The target is the regulatory protein Cro from Enterobacteria phage 434: MQTLSERLKKRRIALKMTQTELATKAGVKQQSIQLIEAGVTKRPRFLFEIAMALNCDPVWLQYGTKRGKAA

The starting binder is an antibody Fv: VH: EVQLLESGGGLVQPGGSLRLSCAASGFTFSSYVMSWVRQAPGKGLEWVSSIQGSSSLAYYADSVKGRFTISRDNSKNTLYLQMNSLRAEDTAVYYCARDLFSTDPTDSNNAVWGQGTTVTVSS VL: QAVLTQPASLSASPGASASLTCTLRSGISEDVSSIYWYQQKPGSPPQYLLRYSSDDIKQQGSGVPSRFSGSKDASANAGILLISGLQSEDEADYYCMIIYNNAFVFGGGTKLTVL

The site is largely helical. Target Phe48 is surrounded by VH Val33, Tyr59 and Phe101 and by VL Phe104, while CDR-H3 and the VL loops cover the target from Asn55 to Tyr63. Binder residues carry a VH or VL label here, and unlabelled residues belong to the target. Numbering runs sequentially along each chain and follows no antibody scheme. All structures and changes in binding are predicted, not measured.

In trial 1, VH p.Leu57Tyr + VL p.Ala103Asp is expected to weaken binding. In CDR-H2, VH Leu57 rests against Ala26 and Glu49. Tyrosine keeps Glu49 but trades Ala26 for Gly27, hydrogen bonding to its backbone. In CDR-L3, aspartate gives up alanine's faint contact with Met52. VH Thr103 also loses its packing on Leu47, Pro58 and Val59, which may outweigh the new hydrogen bonds, including one from VH Ser55 to Glu49. Neither mutation can be blamed alone.

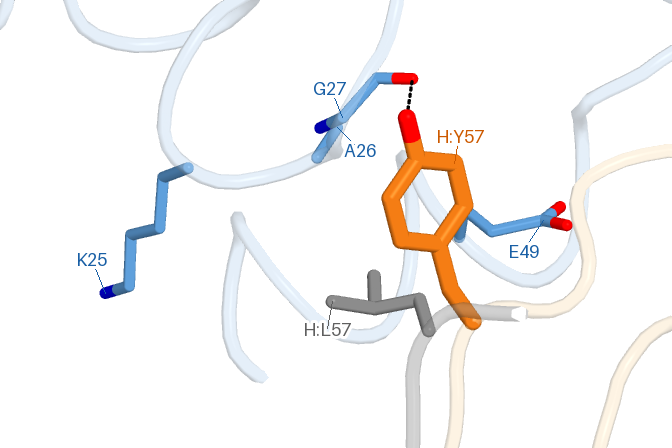
VH p.Leu57Tyr near Ala26, Gly27 and Glu49, with the old side chain gray, the new one orange and target residues blue, as in all close-ups. Here and below, any dashes link polar atoms that lie close in one sampled model; some don't hold up in repeat predictions, and the text doesn't count them.

In trial 2, adding VH p.Leu57Val to the starting binder should make binding no different. The shorter branch leaves Glu49 and only grazes Ala26 and Gly27, while VH Phe101 picks up Pro58. Leucine's packing here appears dispensable, or easily compensated. The starting design remains the running best.

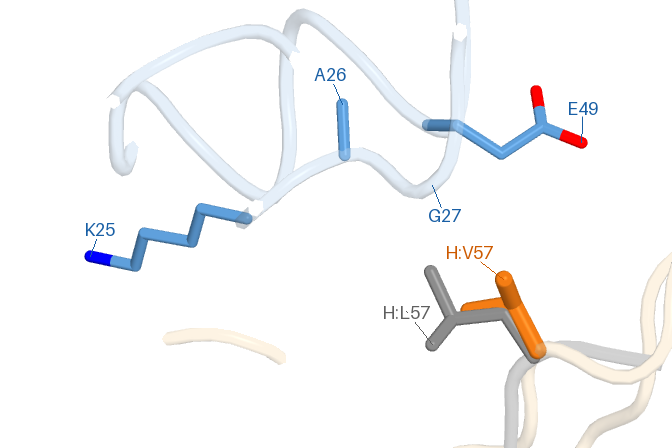
VH p.Leu57Val beside Ala26, Gly27 and Glu49.

Trial 3 brings VH p.Thr103Val + VL p.Asn102Arg, and the predicted consequence for complex formation is a gain. In CDR-H3, valine replaces threonine's hydroxyl with a methyl, keeps Leu47 and Val59, and exchanges Pro58 for Gln62. A nonpolar branch plausibly suits this mostly hydrophobic patch. In CDR-L3, asparagine lay against Met52, whereas arginine hydrogen bonds to the Met52 backbone and meets Asn55 through both packing and a backbone hydrogen bond, despite the nearby positive charge of Lys25. Both mutations are carried forward.

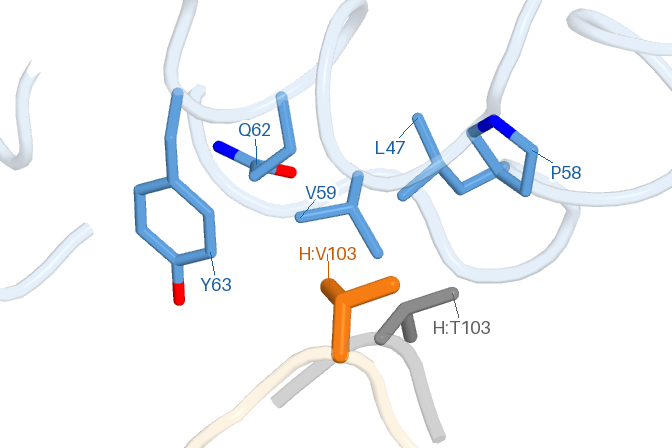
VH p.Thr103Val among Leu47, Pro58, Val59 and Gln62.

On the prediction for trial 4, VH p.Ser31Thr + VL p.Ile57Val would leave binding about the same. Neither residue at VH 31, in CDR-H1, makes lasting contact with the target. In CDR-L2, valine holds Tyr63 but loses isoleucine's reach to Lys66 and Arg67, and VL Arg102 lets go of Asn55. These contacts seem to contribute little, and the running best is unchanged.

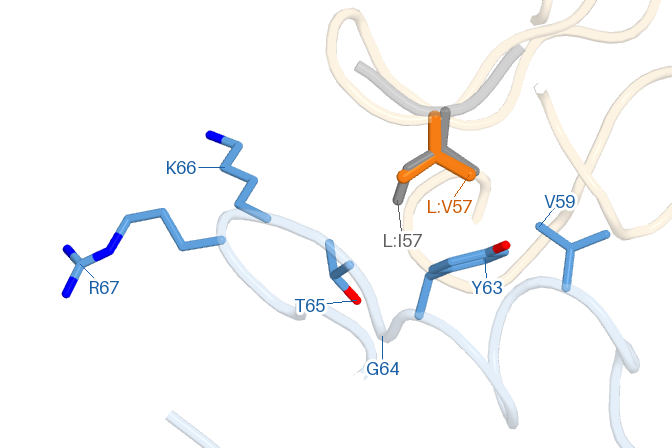
VL p.Ile57Val with Tyr63, Lys66 and Arg67.

The VL p.Arg102Asn variant of trial 5, set against the running best, is predicted to be a weaker binder. The restored asparagine only brushes Met52, Ala53 and Asn55, without arginine's hydrogen bonds. Because VH Val103 stays in place, this reversion isolates a contribution from arginine in this background. Whether valine itself improves on threonine remains open.

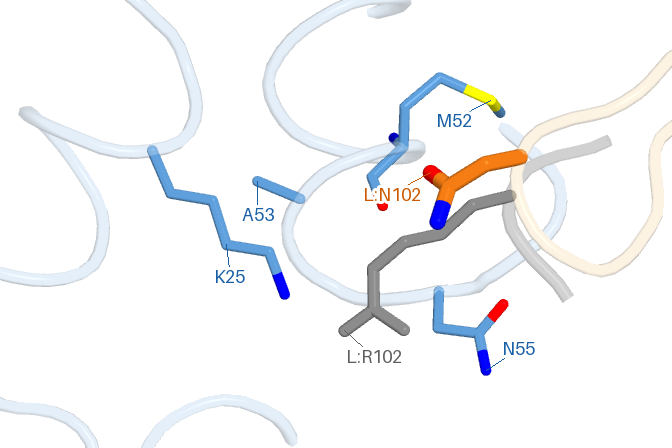
VL p.Arg102Asn near Lys25, Met52, Ala53 and Asn55.

In trial 6, VH p.Val103Gly + VL p.Ile57Val is expected to weaken binding. Glycine removes the side chain that sat against Leu47, Val59 and Gln62, and may make CDR-H3 more flexible. New hydrogen bonds from VH Asp104 to Tyr63 and VH Thr106 to Arg43 apparently fail to compensate. VL Val57 again keeps only Tyr63, and VL Arg102 again leaves Asn55. Both changes were tolerated in trial 4, so glycine is the likelier cause.

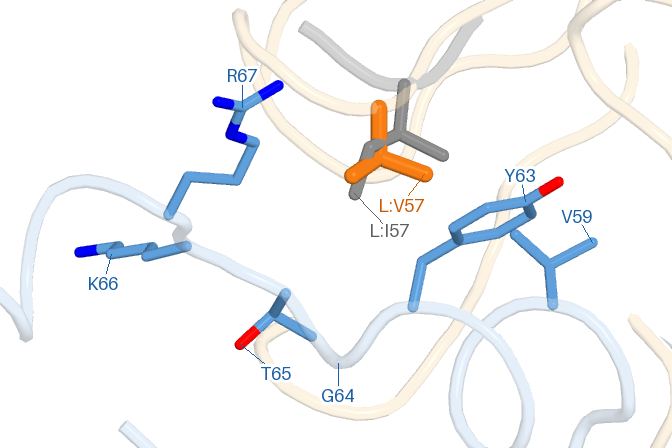
VL p.Ile57Val alongside Val59 and the stretch from Tyr63 to Arg67.

In trial 7, adding VL p.Ile99Leu should make no appreciable difference to predicted binding. This CDR-L3 residue keeps Pro58 and shifts from Met52 to Phe48, exchanging one hydrophobic partner for another. VL Arg102 moves away from both Asn55 and Lys25. Either isomer seems to fit, and isoleucine stays.

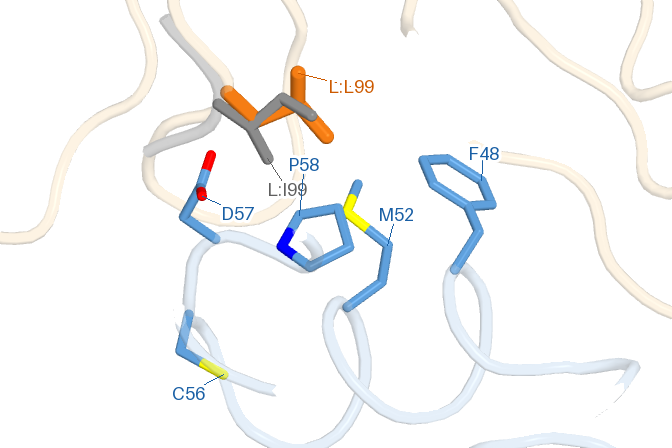
VL p.Ile99Leu among Phe48, Met52 and Pro58.

Trial 8 introduces VL p.Phe104Leu, and the computed effect on complex formation is negligible. The CDR-L3 phenylalanine touches Phe48, while leucine finds no consistent partner. Elsewhere VL Asp56 gains a salt bridge with Arg67, and VL Ile57 loses Lys66. Either the ring is a minor part of the enclosure around Phe48 or the salt bridge offsets its loss. The mutation is not kept.

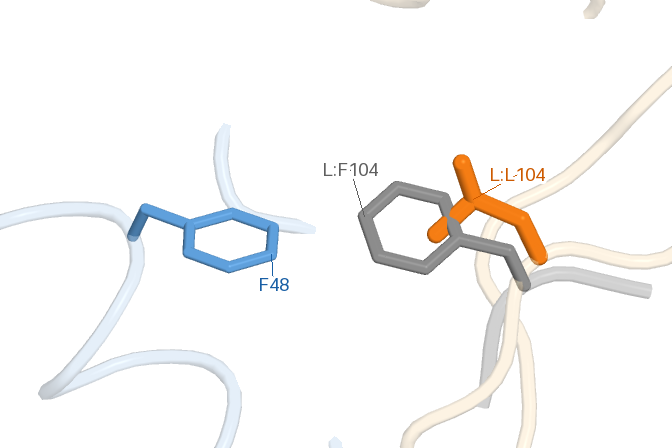
VL p.Phe104Leu next to Phe48.

On the prediction for trial 9, VH p.Tyr59Ile would make binding weaker. The CDR-H2 tyrosine lies against both Phe48 and Met52, which isoleucine scarcely reaches. VH Leu57 takes up contact with both, apparently without replacing what the broad aromatic ring supplies. VL Arg102 also loses Asn55, but the same loss was tolerated earlier, so the missing ring is the more plausible explanation.

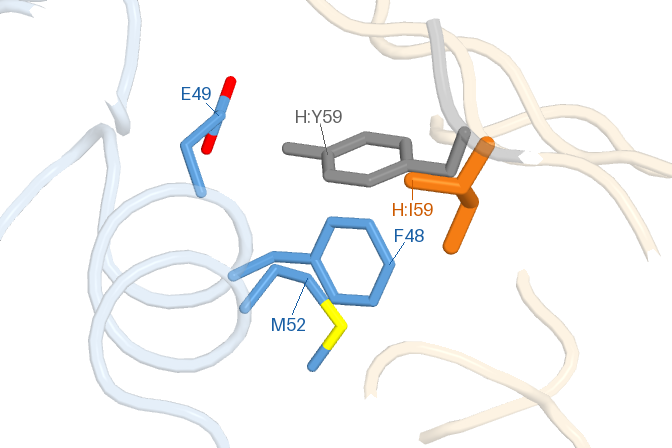
VH p.Tyr59Ile with Phe48, Glu49 and Met52.

The VH p.Val33Ile variant of trial 10, set against the running best, is modelled as a slightly stronger binder. This CDR-H1 position contacts Phe48 before and after, with no change in partners elsewhere. The extra carbon may fill the space beside the ring a little better, although the contacts do not establish that. Isoleucine joins the running best.

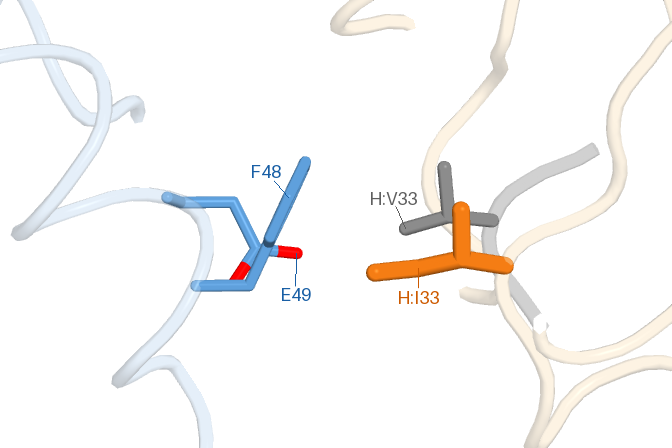
VH p.Val33Ile beside Phe48 and Glu49.

In trial 11, VL p.Ser33Asp is expected to weaken binding greatly. The CDR-L1 serine makes only glancing contact with Asp57, to which neighbouring VL Ser34 hydrogen bonds. With aspartate, the binder cannot be placed reliably on the target, so its new contacts cannot be interpreted. Repulsion between two nearby carboxylates is a reasonable inference: even a position with little contact can be tightly restricted in charge. Serine stays.

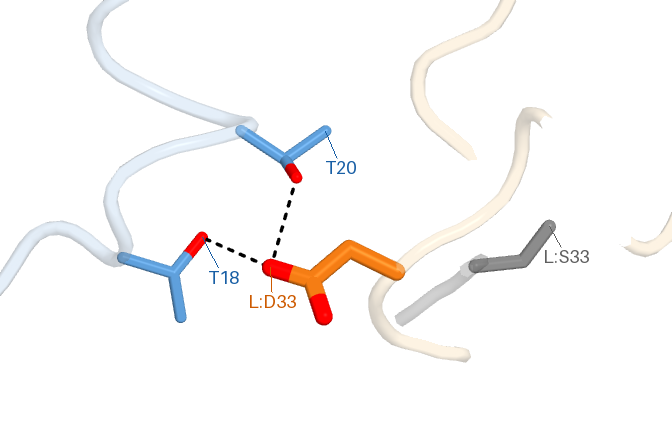
VL p.Ser33Asp with Thr18 and Thr20, the old binder superimposed on the new pose.

In trial 12, adding VH p.Gln52Asn should make predicted binding tighter. In the running best, this CDR-H2 glutamine both hydrogen bonds to Glu49 and rests against it. Asparagine does the same, so the contacts do not explain the gain. A shorter amide might hold that interaction while giving up less conformational freedom. The mutation is carried forward.

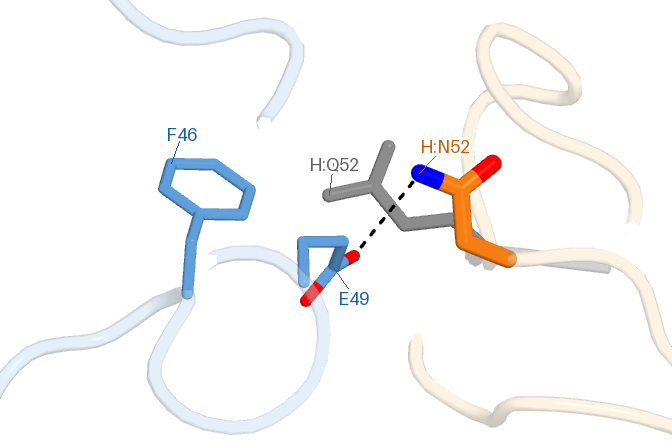
VH p.Gln52Asn near Phe46 and Glu49.

Trial 13 makes VL p.Arg102Thr, and the predicted consequence for complex formation is a loss. Arginine packs against and hydrogen bonds with both Met52 and Asn55, whereas threonine only skims them. Its short, branched side chain probably cannot span the gap, and removing the positive charge near Lys25 does not appear to make up for that.

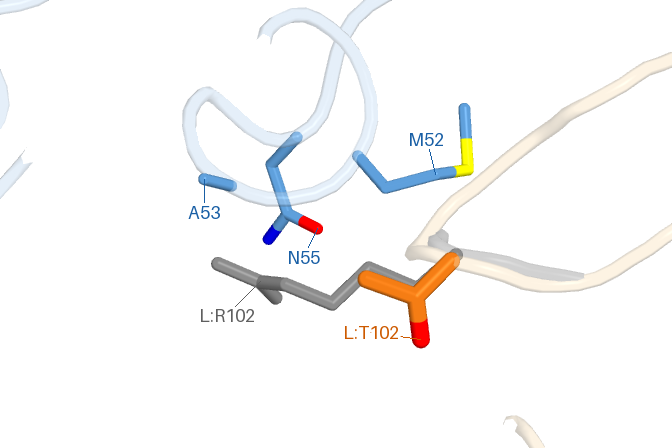
VL p.Arg102Thr beside Met52, Ala53 and Asn55.

On the prediction for trial 14, VL p.Arg102Asn would leave binding about the same. The running best now includes VH Ile33 and Asn52, and here asparagine packs properly against Met52, which it only brushed in trial 5. Arginine's hydrogen bonds disappear, as does the contact between VL Ile99 and Met52. Reaching Met52 may help distinguish the tolerated replacement from the two weaker ones, but why the background matters is unclear. Arginine is retained.

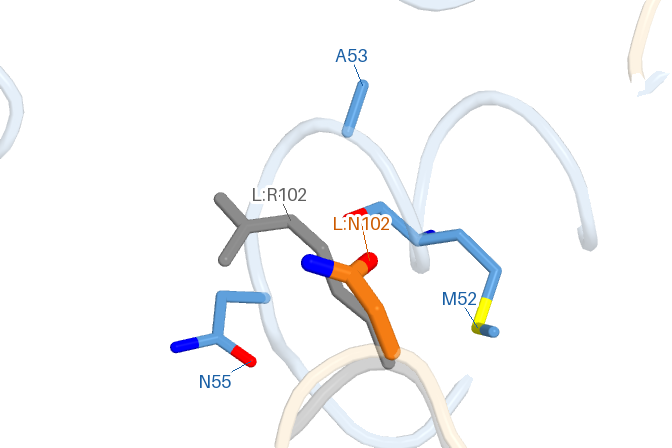
VL p.Arg102Asn beside Met52, Ala53 and Asn55.

The overall best design carries VH p.Val33Ile + VH p.Gln52Asn + VH p.Thr103Val + VL p.Asn102Arg. It has a confidently modelled interface and is predicted to bind far better than the starting design.

Its sequence is: VH: EVQLLESGGGLVQPGGSLRLSCAASGFTFSSYIMSWVRQAPGKGLEWVSSINGSSSLAYYADSVKGRFTISRDNSKNTLYLQMNSLRAEDTAVYYCARDLFSVDPTDSNNAVWGQGTTVTVSS VL: QAVLTQPASLSASPGASASLTCTLRSGISEDVSSIYWYQQKPGSPPQYLLRYSSDDIKQQGSGVPSRFSGSKDASANAGILLISGLQSEDEADYYCMIIYNRAFVFGGGTKLTVL

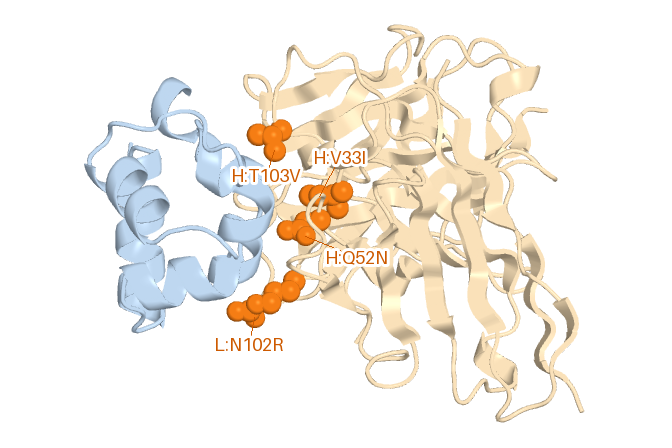
The whole final complex, with the target pale blue, the binder pale orange and side chains that differ from the start as orange spheres.

For this target, the predictions favor hydrophobic cover over two patches. At Phe48 and Met52, they prefer aromatic tyrosine at VH 59 and, slightly, isoleucine at VH 33, with VH Phe101 also in contact. At Leu47 and Val59, they favor a compact branched side chain such as valine at VH 103. Around these patches, they favor a short amide at VH 52 facing Glu49 and a residue at VL 102 that reaches Met52. Arginine is the most dependable there, while asparagine matches it in only one background.

VH 57 tolerates valine, as does VL 57, and VL 99 and VL 104 accept leucine, all without predicted gain. The predictions argue against replacing the VH Tyr59 ring with isoleucine, placing threonine at VL 102, combining VH Tyr57 with VL Asp103, and probably stripping VH 103 to glycine. Above all, they disfavor aspartate at VL 33, beside the target's Asp57.